Side-chain swaps in an antibody Fv against ChaB

Target, the cation transport regulator ChaB: MPYKSRSALPEAVKSHLPKHAQDIYLAAFNHAWEEYKNPEDRRGDESREEVAHKVAWAAVKQKYQKSGDDWVEK

Starting Fv, with heavy and light chains each numbered sequentially: VH: QVQLVQSGAEVKKPGSSVKVSCKASGGSDYIYTDSWVRQAPGQGLEWMGRILPIIDMTNYAQKFQGRVTITADKSTSTAYMELSSLRSEDTAVYYCARAQAPFTSTRYQRALYVWGQGTAVTVSS VL: DIQMTQSPSSLSASVGDRVTITCRASQSIDDDLSWYQQKPGKAPKLLIYAADNLHSGVPSRFSGSGSGTDFTLTITSLQPEDFATYYCQQVYSSPHTFGQGTKVEIK

Co-folded model of the target and the binder:
């Protein structure tokens, strides 16, 4: 399911990521949700949602890293 | 703007392998895929496969499954396509091409908006 | 695999002509259709994405239309630099197949 806003993001995302990182997550998730809508574009048994979450987290991790309980810019 | 520069032409014998590189420079693509497309002499364009480097996810046309391997090295901004068990009908120009959407867009774009210059691969005895 | 069929395979036209090229998909691809121009010895260039969106820097005489299975590329006033081969590509599902191409030649 695409997310309409930061408030619609999963609680694990909202509670652990700063606002800008949540914006990255939101955009990357919604992009991947559309890019990989068809199973032929995905590898193996990965669902549309699994791929979209993987891309969203990878996009966040390009610019942020976990430091204790917080995520901070690299 | 992104530019894709490919490795040089190769002459190969049947049964061998070729690995073509595609280096990206001149821009910053946030989320992108790199596709490989070939064109035999006098023929049309043939899609081979693509990679999403950010999660290292590939998919291939069934025709090439088992013979093609597409990889990426994010640290050098370089994608690779390796084709094994070469035959004379694999003689073609091999292109890499990139698709992306702007990160701030809610609409993605799957079109190949930038192409490498092509790599001629000749397979002959 | 989704087959993409272009019509015509080739055409001859004069500068200033209106040219129409069609592309038909073997099943619905929504609007996930791109058009490319290729000149001999050169890599293809993107013209149109998502069926009807003009890529940056492409002259406005190019336009695309269609959805589902039937798509059209139109050049409203053919220029000397437009003599090339044109390809459609579906990007709906892998393999992201191309049409066989349409060669536009000087009459």
């Amino acid at each position: 399911m695409p997310y309409k806003s930061r408030s619609a993001l999963p609680e694990a995302v909202k509670s652990h990521l700063p606002k800008h990182a949540q914006d990255i997550y939101l955009a990357a998730f919604n992009h991947a949700w559309e890019e990989y809508k068809n199973p032929e574009d995905r590898r193996g048994d990965e669902s549309r949602e699994e791929v979209a979450h993987k891309v969203a987290w990878a996009a966040v991790k390009q610019k942020y890293q976990k430091s204790g309980d917080d995520w901070v810019e690299k | 703007q992104v530019q894709l520069v490919q490795s040089g032409a190769e002459v190969k014998k049947p049964g061998s392998s070729v690995k073509v590189s595609c280096k990206a420079s001149g821009g910053s693509d946030y989320i992108y895929t790199d596709s490989w497309v070939r064109q035999a002499p006098g023929q049309g364009l043939e899609w081979m496969g693509r990679i999403l480097p950010i999660i290292d996810m590939t998919n291939y046309a069934q025709k090439f499954q088992g013979r093609v391997t597409i990889t990426a090295d994010k640290s050098t901004s370089t994608a690779y396509m390796e084709l094994s068990s070469l035959r004379s009908e694999d003689t073609a120009v091999y292109y890499c091409a990139r698709a992306q959407a702007p990160f701030t867009s809610t609409r993605y774009q799957r079109a190949l908006y930038v192409w490498g210059q092509g790599t001629a691969v000749t397979v002959s005895s | 695999d989704i087959q993409m069929t272009q019509s015509p395979s080739s055409l001859s036209a004069s500068v200033g002509d209106r040219v129409t090229i069609t592309c038909r998909a073997s099943q619905s691809i929504d609007d996930d259709l791109s058009w490319y121009q290729q000149k001999p010895g050169k890599a293809p260039k993107l013209l149109i994405y998502a069926a009807d969106n003009l890529h940056s820097g492409v002259p406005s005489r190019f336009s695309g239309s269609g959805s589902g299975t039937d798509f059209t590329l139109t050049i409203t006033s053919l220029q000397p630099e437009d003599f090339a081969t044109y390809y459609c590509q579906q990007v709906y599902s892998s393999p992201h197949t191309f049409g066989q191409g349409t060669k536009v030649e000087i009459k």

Every structure here, and every gain, loss or neutral effect, is a computational estimate rather than a measurement.

1. In this model, heavy Tyr30Asp/Leu52Ile appears to leave the Fv far worse at binding than the starting design, the first template. Heavy Tyr30 rests on target Ile24 and Ala59, and heavy Leu52 on target Tyr36, whereas the variant has no reliable bound structure. A carboxylate probably suits that nonpolar patch poorly, though either swap could be responsible.

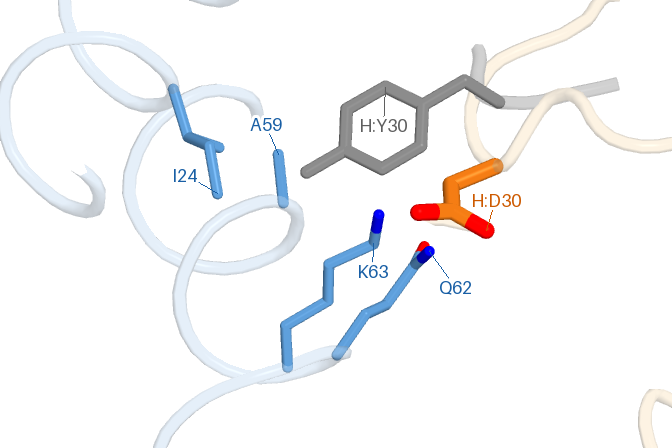
Heavy Tyr30Asp, overlaid on the template's pose, with the old side chain gray, the new one orange, and target Ile24, Ala59, Gln62 and Lys63 blue. The close-ups each come from a single predicted structure, whose polar contacts are dashed; the text goes by what most predictions agree on, which may be fewer bonds.

2. The heavy Ile31Asn/Phe103Met variant is predicted to bind worse than the template. Heavy Ile31 lies against target Ala28 and His31, while asparagine only grazes target Val55 and Gln62. Heavy Phe103 covers target Ala27 and Ala28, and methionine keeps just Ala27. Both swaps withdraw nonpolar contact from Ala28, a plausible cause of the loss.

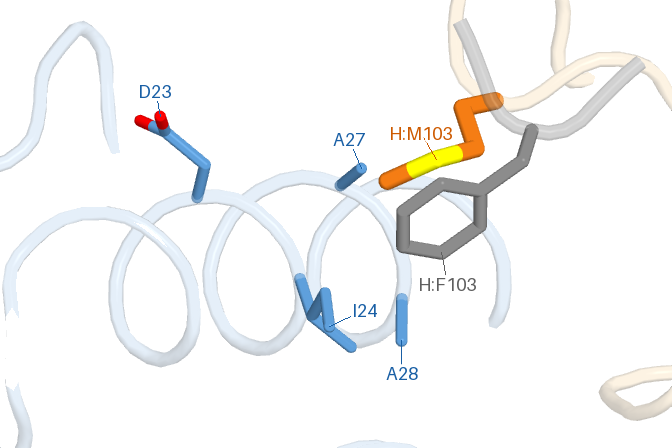
Heavy Phe103Met beside target Asp23, Ile24, Ala27 and Ala28.

3. My prediction is that heavy Ile54Val/Tyr108Ser leaves binding about unchanged. The shorter valine retains target Ala58 but gives up Ala59 and Gln62. Serine loses the tyrosine's contacts with target His31, Glu34 and Glu35, while heavy Phe103 picks up target Ala59. The lost contacts may contribute little, or be offset. The template stays.

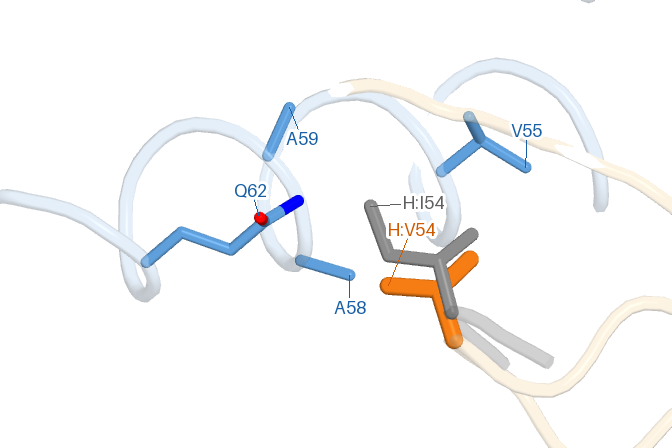
Heavy Ile54Val with target Val55, Ala58, Ala59 and Gln62.

4. Predicted binding after heavy Leu52Ile/light Ser94Asn deteriorates sharply. In the template, heavy Leu52 touches target Tyr36, and light Ser94 hydrogen-bonds to target Asp41 through both backbone and side chain. The variant cannot be placed with confidence. Since design 1 also carries heavy Ile52, branching close to the backbone may fit badly here, but neither design isolates it.

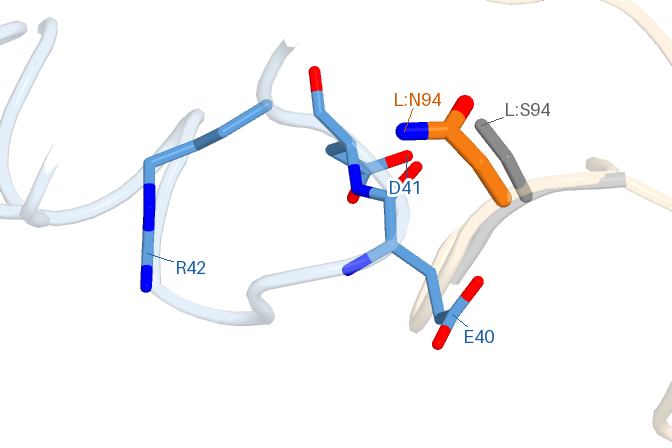
Light Ser94Asn, overlaid on the template's pose, near target Glu40, Asp41 and Arg42.

5. In this model, heavy Met57Arg/Arg110Tyr appears to make the Fv a much poorer binder. Heavy Met57 nestles among target Tyr36, Arg43 and Val51. Heavy Arg110 forms salt bridges with target Glu35 and Asp41 and hydrogen-bonds to the Glu35 backbone. No dependable complex emerges for the variant, perhaps because it removes a favorable positive charge and puts another beside target Arg43.

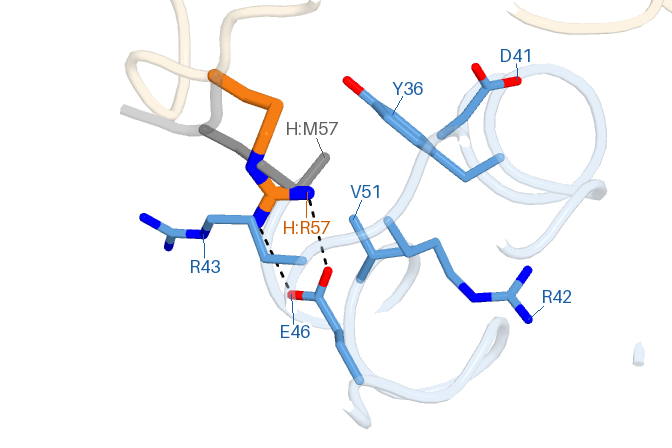
Heavy Met57Arg among target Tyr36, Asp41, Arg42, Arg43, Glu46 and Val51.

6. The heavy Ile31Leu/light Tyr92Leu variant is expected to bind about as well as the template. Heavy Leu31 keeps target Ala28 but loses His31. Light Leu92 preserves the backbone hydrogen bond to target Asn38 without the ring's packing, suggesting that the ring is dispensable. Elsewhere, heavy Arg110 gains a hydrogen bond to the target Glu34 backbone, and heavy Phe103 leaves target Ala27. Neither swap is kept.

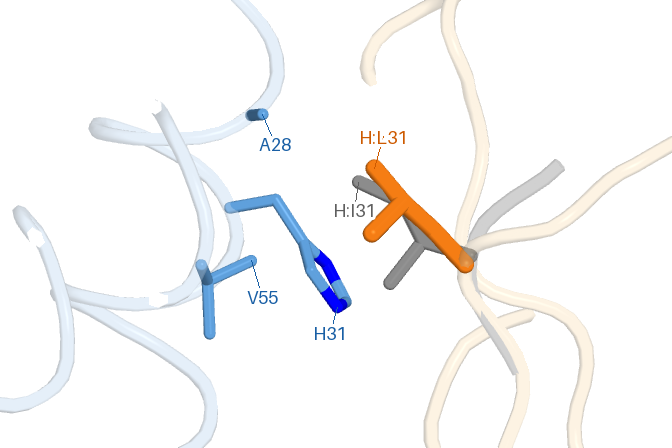
Heavy Ile31Leu with target Ala28, His31 and Val55.

7. My prediction is that heavy Arg50His/light Ser93Tyr greatly weakens binding. Heavy Arg50 pairs with the carboxylates of target Glu35 and Asp41, and light Ser93 sits against target Asn38 and Glu40. The variant's position is too uncertain to assign contacts. Histidine, shorter and mostly neutral, probably cannot replace those salt bridges, and tyrosine may add crowding.

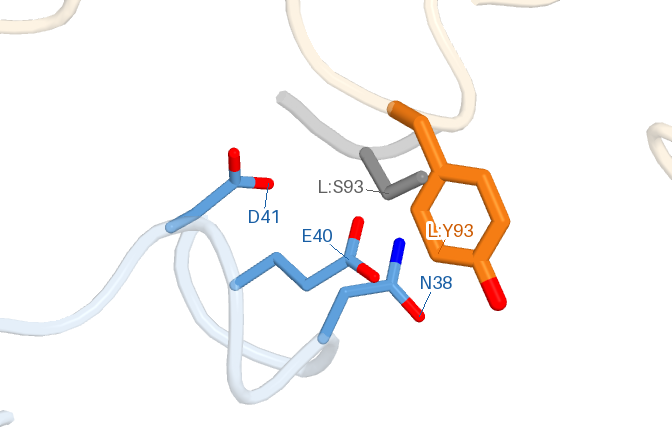
Light Ser93Tyr beside target Asn38, Glu40 and Asp41.

8. Computed binding after heavy Arg50Tyr/Ile54Thr falls steeply, and no convincing bound arrangement remains. Tyrosine has no charge to offer target Glu35 and Asp41, and threonine brings a hydroxyl where isoleucine meets target Ala58, Ala59 and Gln62. Because design 3 tolerates the similarly shaped valine at heavy 54, the missing arginine is the likelier cause.

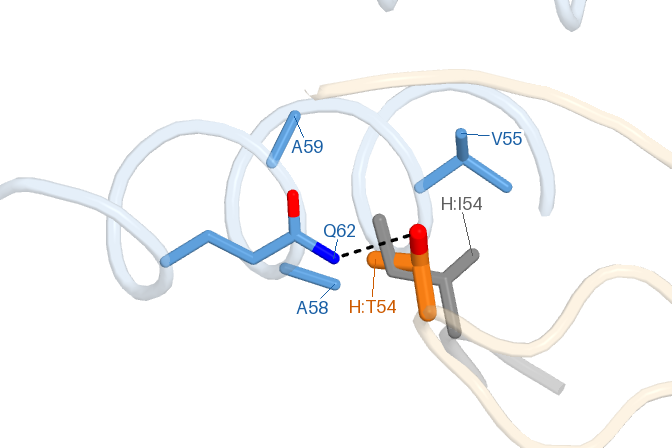
Heavy Ile54Thr with target Val55, Ala58, Ala59 and Gln62.

9. In this model, heavy Thr33Lys/Phe103Gly appears to leave the Fv better at binding. Heavy Thr33 only brushes target Glu35 and Tyr36, whereas lysine lies against Glu35, plausibly benefiting from its opposite charge. Glycine gives up the phenylalanine's hold on target Ala27 and Ala28. Target Gln62 passes from heavy Ile54 to heavy Tyr30, and target His31 from heavy Tyr108 to heavy Gln109. Added charge, a freer CDR-H3 loop or both may help. This design becomes the template.

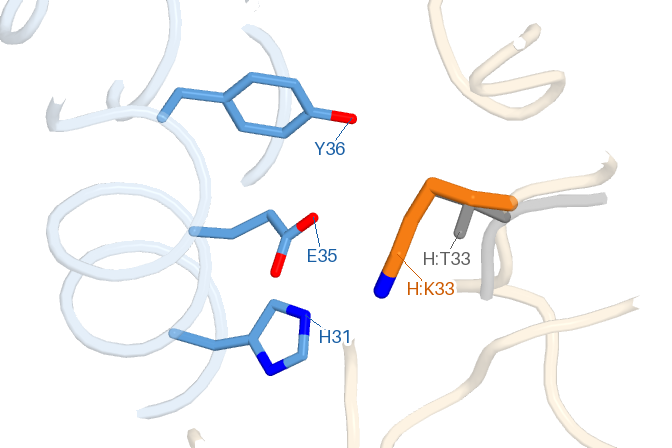
Heavy Thr33Lys near target His31, Glu35 and Tyr36.

10. The heavy Met57Tyr/Thr106Val variant is predicted to bind better than the new template. There, heavy Met57 touches target Tyr36, Arg42 and Val51. Tyrosine instead spans target Tyr36, Arg42, Arg43 and Glu46, hydrogen-bonding to Glu46 and the Arg43 backbone. Heavy Asn59 also gains a hydrogen bond to the target Asp41 backbone. Heavy Val106 meets target Glu34 as threonine does, so the tyrosine's ring and hydroxyl seem the likelier source of the gain, though they are not tested alone. Both swaps join the template.

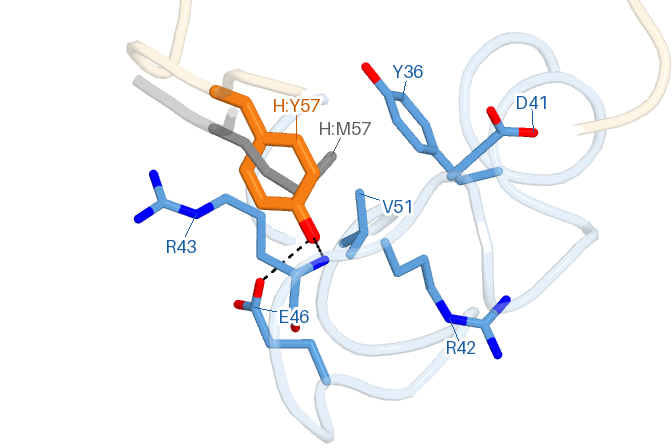
Heavy Met57Tyr among target Tyr36, Asp41, Arg42, Arg43, Glu46 and Val51.

11. I expect heavy Val106Lys/Gln109His to leave binding roughly where it is. Lysine loses the valine's contact with target Glu34 and finds no lasting partner, despite their complementary charges. Histidine still leans on target His31 but lacks the glutamine's hydrogen bond. Neither lost interaction seems decisive, and the template is unchanged.

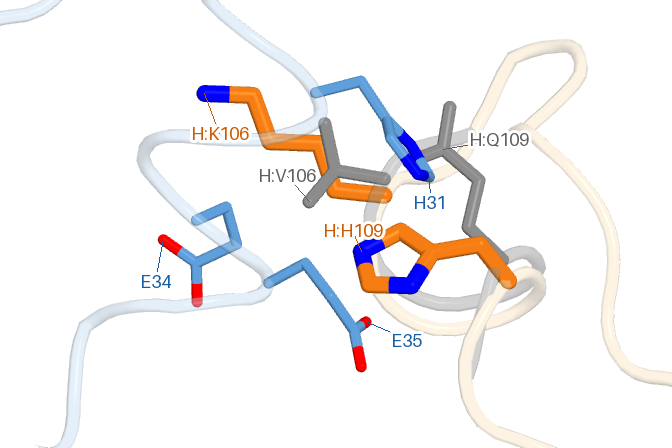
Heavy Val106Lys/Gln109His with target His31, Glu34 and Glu35.

12. Modelled binding after heavy Tyr57Gln/light Tyr92His deteriorates greatly. Glutamine touches target Tyr36 and Arg43 and hydrogen-bonds to Tyr36, but it loses target Arg42, Glu46 and the bond to the Arg43 backbone. Light His92 preserves both the packing and the backbone hydrogen bond with target Asn38. The contacts therefore point toward heavy 57, where a flexible amide seems a poor substitute for tyrosine.

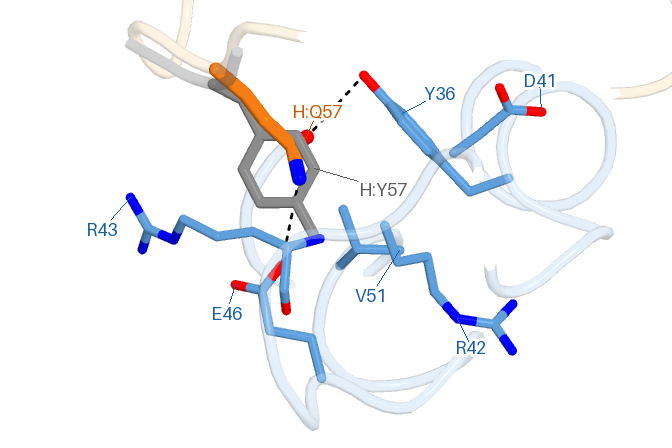
Heavy Tyr57Gln beside target Tyr36, Asp41, Arg42, Arg43, Glu46 and Val51.

13. In this model, heavy Arg50Tyr/Asn59Ser appears to leave the Fv far worse at binding, with no trustworthy placement on the target. Tyrosine removes the charge that pairs with target Glu35 and Asp41. Serine may be too short to reach the Asp41 backbone as heavy Asn59 does. Together with designs 7 and 8, this suggests a need for heavy Arg50, even with heavy Lys33 present.

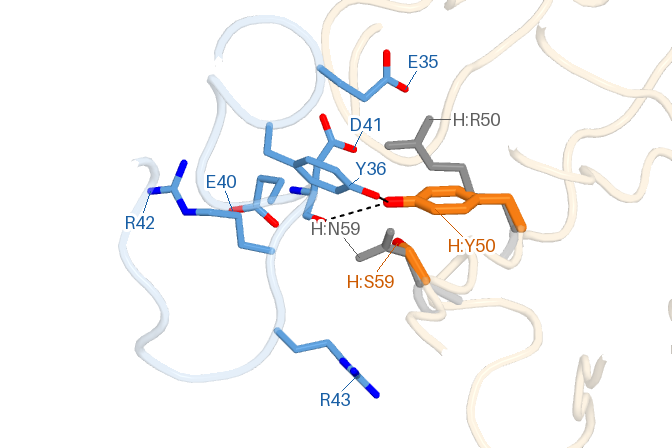
Heavy Arg50Tyr/Asn59Ser with target Glu35, Tyr36, Glu40, Asp41, Arg42 and Arg43.

14. The heavy Tyr57Asn/light Ser94Arg variant is predicted to bind far worse, and its contacts cannot be read reliably. Asparagine probably lacks the reach for the tyrosine's hydrogen bonds to target Arg43 and Glu46. Arginine complements the charge of target Asp41, but may be too bulky where the small light Ser94 hydrogen-bonds to it.

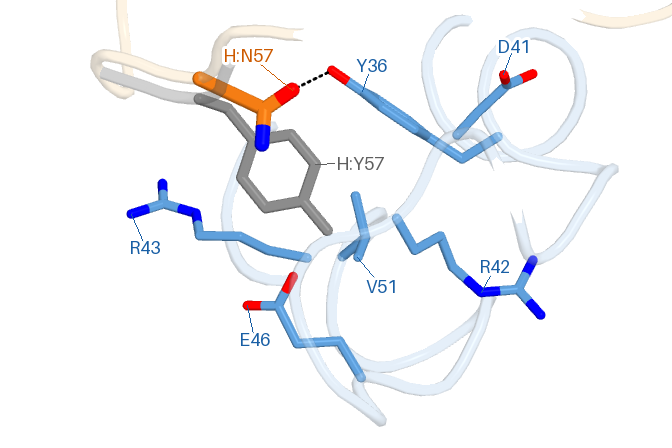
Heavy Tyr57Asn near target Tyr36, Asp41, Arg42, Arg43, Glu46 and Val51.

15. My prediction is that heavy Lys33Ser/Gln100Ser weakens binding. In the current template, heavy Lys33 hydrogen-bonds to target His31 and forms a salt bridge with target Glu35, while serine scarcely reaches Glu35. Heavy 100 only skims target His31 with either side chain. Losing the lysine's length and charge is the likelier explanation, consistent with design 9.

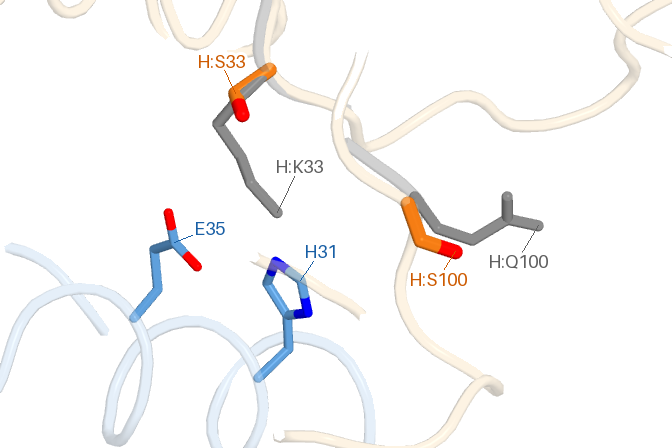
Heavy Lys33Ser/Gln100Ser with target His31 and Glu35.

16. Predicted binding after heavy Leu52Glu/light Ser93Pro drops sharply. Glutamate keeps the leucine's contact with target Tyr36 and adds hydrogen bonds to it and to target His31, while proline nearly loses the serine's contact with target Asn38. Heavy Ile55 gains target Tyr36, and heavy Tyr57 trades target Arg42 for a hydrogen bond to target Lys54. However, heavy Lys33 loses its bond to target His31, and heavy Arg50 its salt bridge to target Asp41. The added acid may disturb this charged network more than the new bonds repay, though proline could also contribute. The template stays.

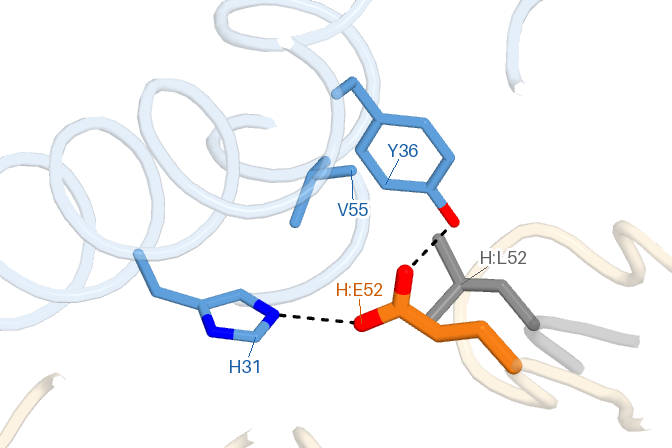
Heavy Leu52Glu beside target His31, Tyr36 and Val55.

The best overall is design 10, carrying heavy Thr33Lys/Met57Tyr/Phe103Gly/Thr106Val. Its interface is modelled with confidence, and it is predicted to bind far better than the start.

Final sequence: VH: QVQLVQSGAEVKKPGSSVKVSCKASGGSDYIYKDSWVRQAPGQGLEWMGRILPIIDYTNYAQKFQGRVTITADKSTSTAYMELSSLRSEDTAVYYCARAQAPGTSVRYQRALYVWGQGTAVTVSS VL: DIQMTQSPSSLSASVGDRVTITCRASQSIDDDLSWYQQKPGKAPKLLIYAADNLHSGVPSRFSGSGSGTDFTLTITSLQPEDFATYYCQQVYSSPHTFGQGTKVEIK

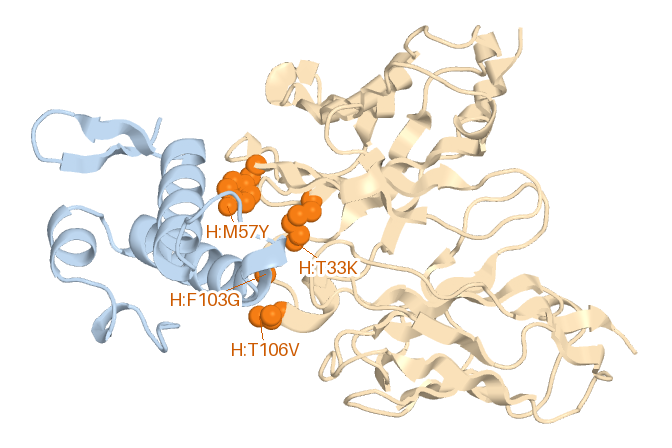
The whole final complex, with ChaB pale blue, the Fv pale orange and the side chains that differ from the start as orange spheres.

The predictions favor long, positive side chains facing target Glu35 and Asp41. Heavy Arg50 bridges both, heavy Lys33 engages target Glu35 and His31, and heavy Arg110 lies against Glu35 while bonding to the target Glu34 backbone. They also favor tyrosine at heavy 57, reaching from target Tyr36 to the loop bearing Arg43 and Glu46. Polar heavy Asn59, light Ser94 and light His96 hydrogen-bond to target Asp41, and heavy Tyr30, Ile31 and Leu52 supply nonpolar contact with the target's helices. There appears to be more latitude at heavy 103, 106, 108 and 109 and at light 92.

Because the swaps come in pairs, each preference is an inference. With that limit, the predictions argue against removing the charge at heavy 33 or 50, putting isoleucine or an acid at heavy 52, replacing heavy Tyr57 with an amide, or enlarging light Ser94.